Antibody mutations against a gliding motility-associated protein

The target is a gliding motility-associated C-terminal domain-containing protein from Sphingobacteriales, possibly a single domain of it.

Target sequence: MTGGIANAFTPNGDGINDYWKIKGIENYTNGTVSVFTRDGRQVYQSKGYAVPFDGTFNGKQLPAGVYYYVIDLKSCNLISGNVTILR

Starting antibody Fv, numbered sequentially along each chain: VH: EVQLVESGGGLVQPGGSLRLSCAASGFTIRNYPIHWVRQAPGKGLEWVAEFFSKLNIKYYADSVKGRFTISADTSKNTAYLQMNSLRAEDTAVYYCAREGDYSPDDEYEVYLDYWGQGTLVTVSS VL: DIQMTQSPSSLSASVGDRVTITCRASQSIYNMLAWYQQKPGKAPKLLIYSASTLQSGVPSRFSGSRSGTDFTLTISSLQPEDFATYYCQQGMSYPFTFGQGTKVEIK

Backbone model:
């Protein structure tokens, strides 16, 4: 699972890497995916990753840079790491 | 005033273990990502690990993944780096450092605004 | 990984000199560049973050600038306490990488 979590994406509307990719997340429909700023504010959450993270919050594009993620598959330990928004 | 103080360094044989401590004062470690950065003798700086205890987020450089474990005791305002299966190439001064503050208009860059004095780890037979 | 290349590796200068150190990123890092000063036997000290923002308490003779992926640390009038090694660090993506350092020595 962890090897399929992209560490960066380019949500710039060019059709290439516009969404954060998490390979295998589709097998965990009760799992949650959350993204946080470096100071701990949540900017994304979904169940089952049904609507992939596109680097926006409240209708606005998030700043470029490093964000935290937490993935809870509901089966064992949380998966956490960093994802970079490139513009 | 913000301070970080490392301790727990020393001489250890290859394959051994050490636990480093990073005692913080002047701020609450729960509110800041804490980083470990090391410097081999006569060499530059290498990022090792980070811990953001507010979110329980831990991340490691590939060179130490599976061997090092970062943790914290927020009641003691102290972070820890447990180092196992030590190798000669792990010989370095180990610093803990605090990630800087963010304003609403800032991009989310990682920079380290306060550093401890460092603690020396020597791995030698 | 983003490579950070500093130049020069070392330089000799006199008190009062204008000193310029450069750092090049292997890809765009926007303004996500920090500069650190390290004296022998001491921890690094943050000078500049966001390429050009001076950390609180850092003398105004230090400044930073950016042109694309090229970053510059300038000391406008070198003081005796400025003889140290300087490092740049990119803060945009994991793993966070440092330049190899620039040693500033007394002439």

All structures and binding outcomes here are computational predictions, and none has been measured.

The starting design is the first reference. What does heavy-chain Phe52Leu do, given that Phe52 packs against target Arg38, Asp39, Gly40 and Tyr68?

Result: It is expected to reduce affinity. Leu52 reaches only Arg38 and Tyr68, and heavy-chain Glu50 loses its hydrogen bond to Tyr68. Neighbors pick up Asp39 and Gly40, but a broad ring probably covers this patch better.

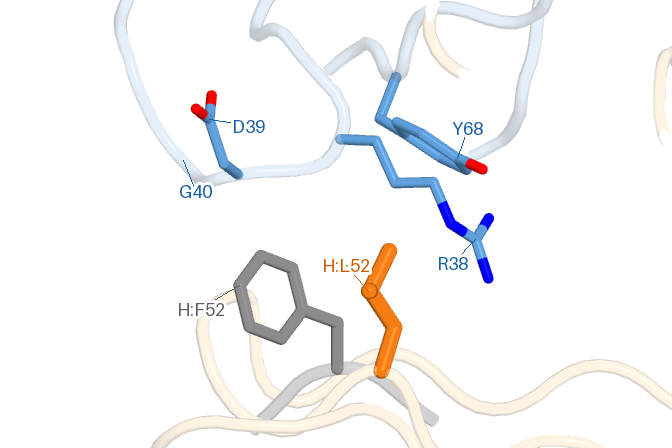
Heavy-chain Phe52Leu beside target Arg38, Asp39, Gly40 and Tyr68, with the old side chain gray, the new one orange and the target blue. These views use one predicted model apiece and draw its polar contacts as dashes; the text follows the consensus of the predictions, so the two can differ.

How does heavy-chain Ile57Leu + Glu99Asp fare? Ile57 rests on target Tyr68 and Ser80, while Glu99 lies against target Arg38 and forms a salt bridge with it.

Result: The pair is computed to be strongly unfavorable. Leu57 loses Ser80, and the shorter Asp99 keeps the salt bridge but not the packing. Shape and reach may matter even when chemistry is conserved, though neither mutation is isolated.

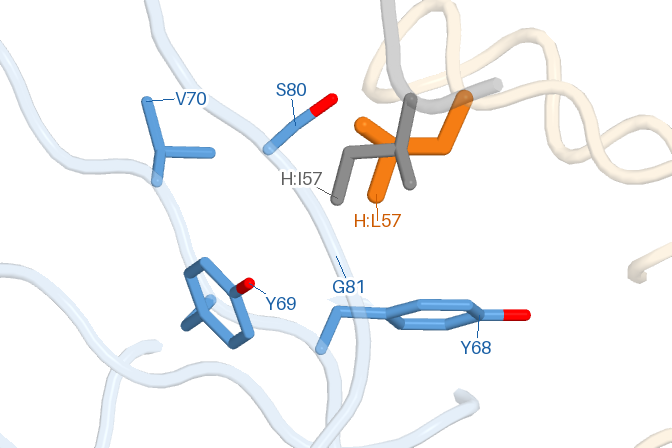
Heavy-chain Ile57Leu near target Tyr68, Tyr69, Val70, Ser80 and Gly81.

Light-chain Met92 touches target Leu86 and hydrogen-bonds to target Thr84 through its backbone. What follows from Met92Asp?

Result: This variant is expected to reduce affinity sharply, and it has no reliable pose. A carboxylate is costly to strip of water and probably suits the nonpolar Leu86 poorly.

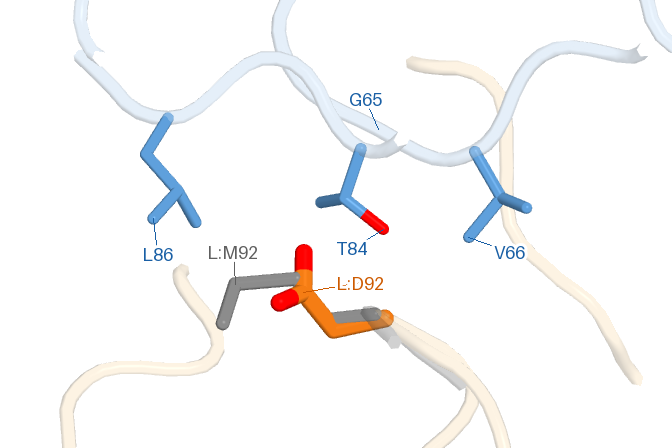
Light-chain Met92Asp, laid onto the reference pose, near target Gly65, Val66, Thr84 and Leu86.

What happens with heavy-chain Tyr59Val, which replaces a ring that sits against target Gly81?

Result: It is expected to enhance affinity and becomes the reference. Val59 only grazes target Asn82, while heavy-chain Tyr108 loses a backbone hydrogen bond to target Val66 and light-chain Met32 leaves target Gly65. These contacts do not explain the gain.

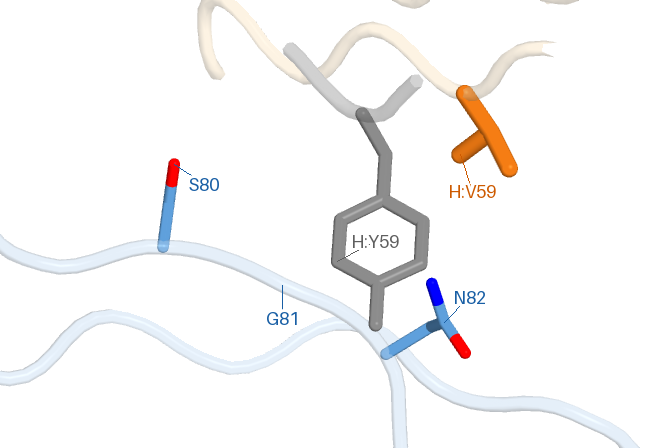
Heavy-chain Tyr59Val beside target Ser80, Gly81 and Asn82.

Light-chain Tyr94 hydrogen-bonds to target Arg38 and lies against Val66 and Asn82. What is the effect of Tyr94Lys?

Result: The mutation is computed to be highly unfavorable, leaving the binding pose uncertain. Lysine would bring a positive charge close to Arg38 and the nonpolar Val66, a likely mismatch with both.

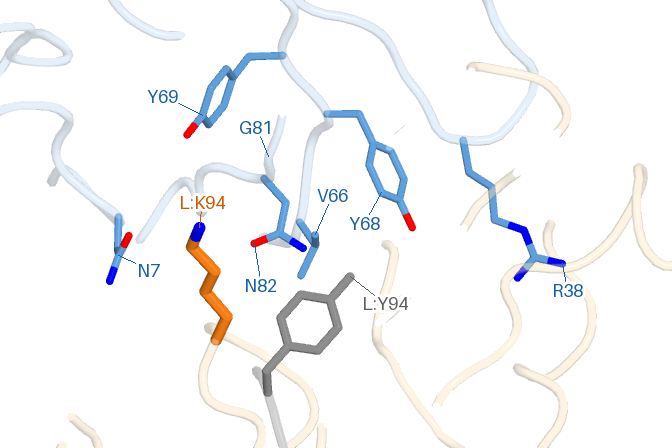
Light-chain Tyr94Lys among target Asn7, Arg38, Val66, Tyr68, Tyr69, Gly81 and Asn82.

What about heavy-chain Glu50Leu + light-chain Tyr30His? Glu50 forms a salt bridge with target Arg38 and a hydrogen bond with Tyr68. Tyr30 contacts target Ala64 and Arg87 and hydrogen-bonds to the Arg87 backbone.

Result: Together they are expected to reduce affinity greatly, and no dependable pose emerges. Leucine cannot make the polar bonds of glutamate, and histidine may fall short of Arg87. Either mutation, or both, could be responsible.

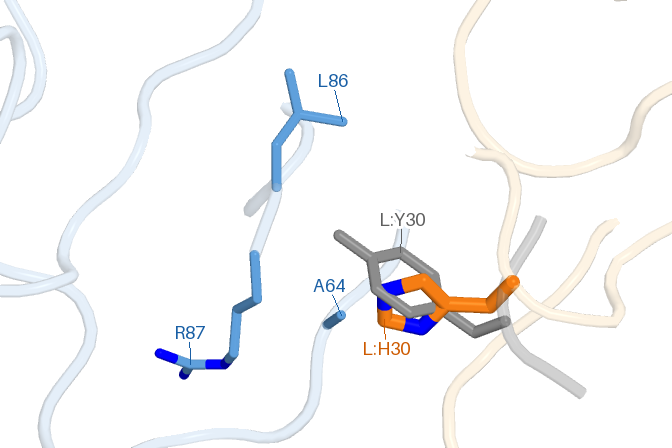
Light-chain Tyr30His near target Ala64, Leu86 and Arg87.

Heavy-chain Lys54 only brushes target Asp39 and Gly40. How does Lys54Arg compare?

Result: Predicted affinity is about the same, and the reference stays. Arg54 adds a hydrogen bond to the Asp39 backbone, which perhaps gains little over bonding to water at the interface edge.

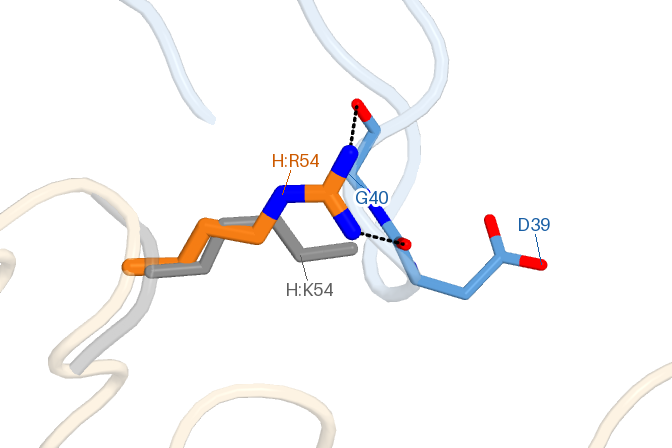
Heavy-chain Lys54Arg beside target Asp39 and Gly40.

What does light-chain Tyr94Leu do in place of the tyrosine that contacts target Arg38, Val66 and Asn82?

Result: It is computed to be roughly neutral and is not carried forward. Leu94 retains only the Asn82 contact. The ring and its hydrogen bond therefore seem dispensable, suggesting that the trouble with lysine is its charge.

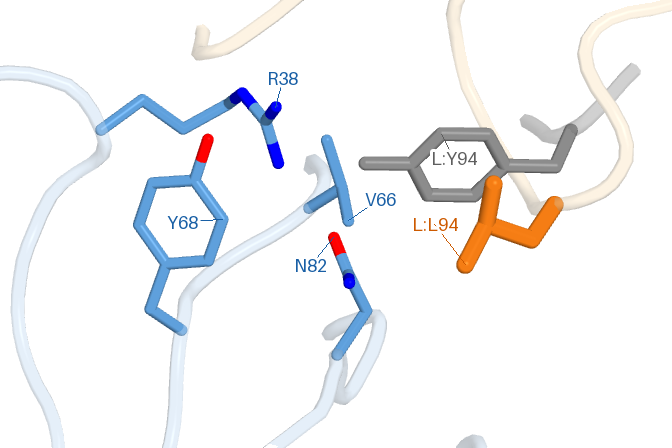
Light-chain Tyr94Leu near target Arg38, Val66, Tyr68 and Asn82.

How does heavy-chain Pro33Lys + Glu99Gly turn out? Pro33 lightly touches target Arg38 and Tyr68, and Glu99 supplies packing and a salt bridge to Arg38.

Result: This pair is computed to be very unfavorable and cannot be placed on the target with confidence. It removes a negative partner of Arg38 and adds a positive charge nearby, and both mutations could loosen their loops. Their separate effects are unknown.

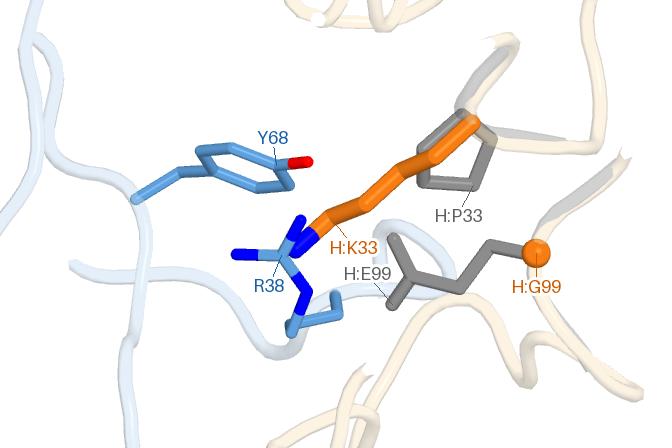
Heavy-chain Pro33Lys + Glu99Gly, laid onto the reference pose, near target Arg38 and Tyr68.

What comes of heavy-chain Tyr108Glu + light-chain Met92Leu? Tyr108 packs against target Thr37, Arg38, Pro63 and Tyr67, hydrogen-bonds to Arg41 and pairs backbones with Ala64. In this reference, Met92 only skims target Val66, Thr84 and Leu86.

Result: The combination is expected to enhance affinity and becomes the reference, with Val59 retained. Glu108 gives up Pro63 and Arg41 but keeps the other contacts, adding Gly65 and a hydrogen bond to the Arg38 backbone. Leu92 settles against Leu86. An acid near Arg38 and a snugger nonpolar contact could each help, but neither can be credited alone.

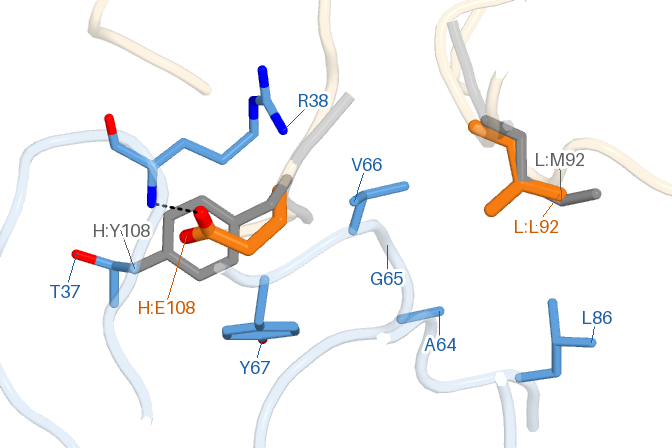
Heavy-chain Tyr108Glu + light-chain Met92Leu with target Thr37, Arg38, Ala64, Gly65, Val66, Tyr67 and Leu86.

Heavy-chain Val59 is in faint contact with target Asn82, and heavy-chain Asp101 has no steady target contact. What does Val59Tyr + Asp101Glu do?

Result: It is expected to reduce affinity. Tyr59 packs against target Tyr68, Gly81 and Asn82 and hydrogen-bonds to the Gly81 and Asn82 backbones, while Glu101 makes no lasting contact. Heavy-chain Lys54 and Tyr102 gain contacts, but heavy-chain Glu108 stops packing on target Arg38. This variant alone cannot separate the two mutations.

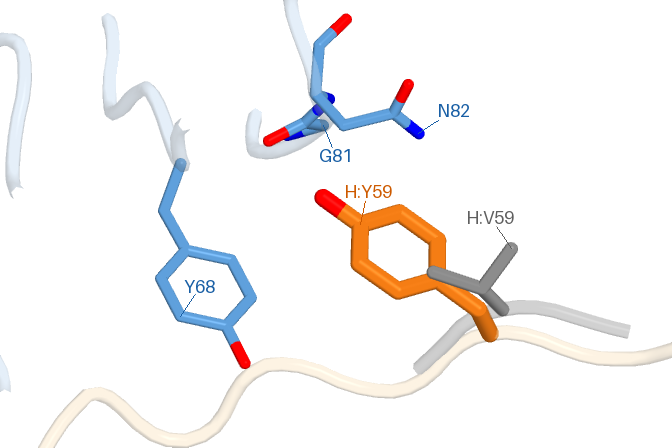
Heavy-chain Val59Tyr near target Tyr68, Gly81 and Asn82.

What happens when heavy-chain Val59Tyr alone replaces the valine that grazes target Asn82?

Result: It too is computed to be unfavorable. Tyr59 makes the same contacts as in the previous variant, and heavy-chain Lys54 and light-chain Phe96 also gain target contacts. Burying the hydroxyl or fitting the ring may carry a cost, but the contacts show no clear cause.

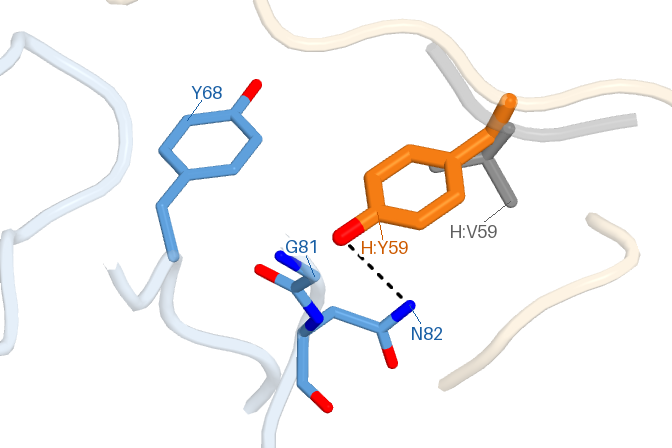
Heavy-chain Val59Tyr, made alone, beside target Tyr68, Gly81 and Asn82.

How does heavy-chain Val59Tyr + Glu109Asp compare? Val59 sits at the edge of target Asn82, and Glu109 has no consistent target partner.

Result: The variant is expected to reduce affinity. Tyr59 repeats its contacts and adds another hydrogen bond to Asn82, while Asp109 remains unengaged. Tyr59 is the likely cause, since it is unfavorable alone. More contacts need not mean better predicted binding.

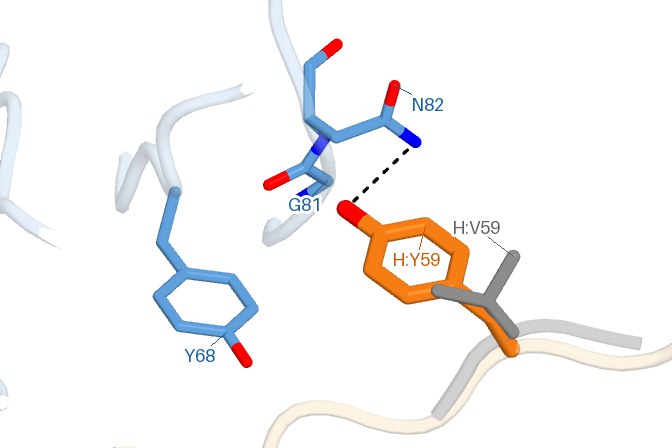
Heavy-chain Val59Tyr with target Tyr68, Gly81 and Asn82.

What does heavy-chain Asp101Glu do by itself, at a position with no regular target contact?

Result: It is computed to be essentially neutral, so the reference stands. Glu101 keeps the charge and still finds no partner, which points to Tyr59 as the liability in their earlier pairing.

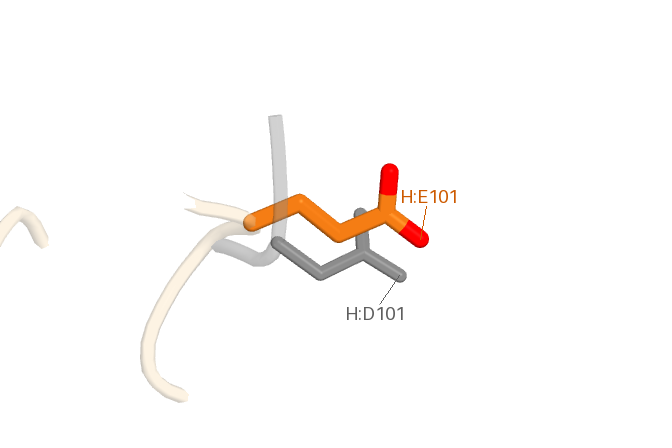
Heavy-chain Asp101Glu, with no target residue close enough to draw.

And heavy-chain Glu109Asp by itself, where the glutamate likewise has no steady hold on the target?

Result: Affinity is expected to stay much the same, and the mutation is not kept. Asp109 makes no stable contact. Heavy-chain Asn56 and Ile57 gain contacts with target Ser80 and Gly81, respectively, and heavy-chain Glu50 stops packing on Tyr68, with little apparent net effect.

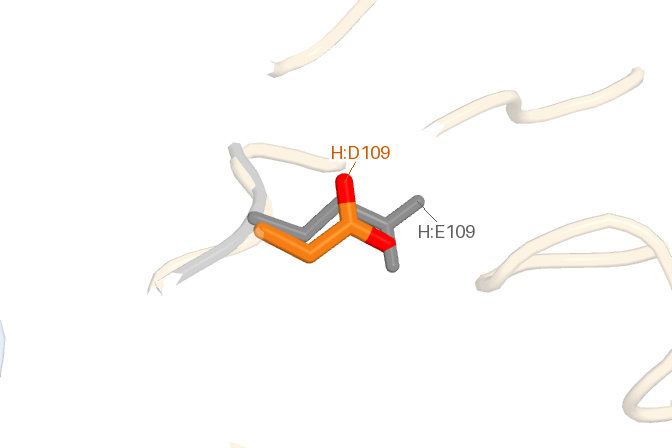
Heavy-chain Glu109Asp, with no target residue near enough to show.

What does heavy-chain Asp101Glu + Glu109Asp yield, given that neither original residue steadily touches the target?

Result: Predicted affinity changes little, and the reference remains. Neither new side chain engages the target, although heavy-chain Tyr102 now touches target Asp39. Acid length seems unimportant at these positions.

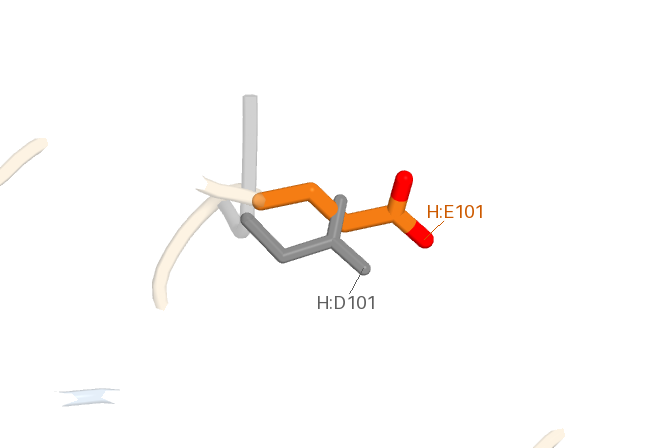
Heavy-chain Asp101Glu from the paired variant, with no target residue in drawing range.

The best design overall carries heavy-chain Tyr59Val + Tyr108Glu + light-chain Met92Leu. It has a confidently modelled interface and is expected to enhance affinity relative to the start.

Final sequence: VH: EVQLVESGGGLVQPGGSLRLSCAASGFTIRNYPIHWVRQAPGKGLEWVAEFFSKLNIKVYADSVKGRFTISADTSKNTAYLQMNSLRAEDTAVYYCAREGDYSPDDEEEVYLDYWGQGTLVTVSS VL: DIQMTQSPSSLSASVGDRVTITCRASQSIYNMLAWYQQKPGKAPKLLIYSASTLQSGVPSRFSGSRSGTDFTLTISSLQPEDFATYYCQQGLSYPFTFGQGTKVEIK

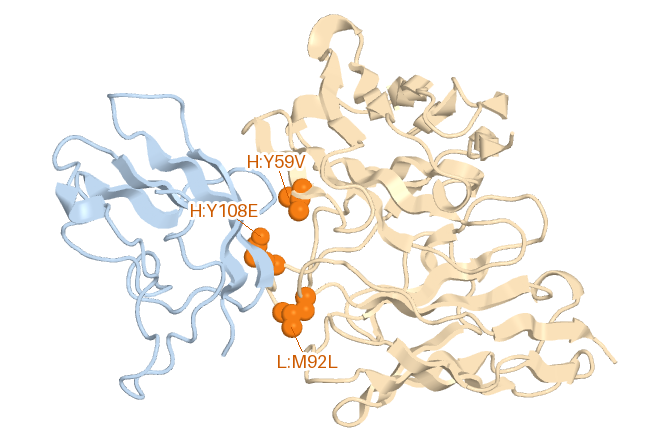
The final complex, with the target pale blue, the antibody pale orange and side chains that differ from the start as orange spheres.

The predictions favor a binder built around target Arg38 and Tyr68. Heavy-chain Glu50 and Glu99 form salt bridges with Arg38, Glu108 bonds to its backbone and Val110 packs against it. Heavy-chain Phe52 spans Arg38 and Tyr68, with Leu55 and Ile57 adding nonpolar cover on Tyr68. On the light chain, the modelled interface has a nonpolar residue at 92 against target Leu86, Tyr30 reaching the target Arg87 backbone, and an uncharged residue at 94, either tyrosine or leucine.

The predictions also favor valine over tyrosine at heavy-chain 59 and tolerate like-charged swaps at heavy-chain 54, 101 and 109. They argue against leucine at heavy-chain 52, aspartate at light-chain 92 and lysine at light-chain 94. They also discourage shortening or removing the glutamates that pair with target Arg38, although that evidence comes only from paired mutations.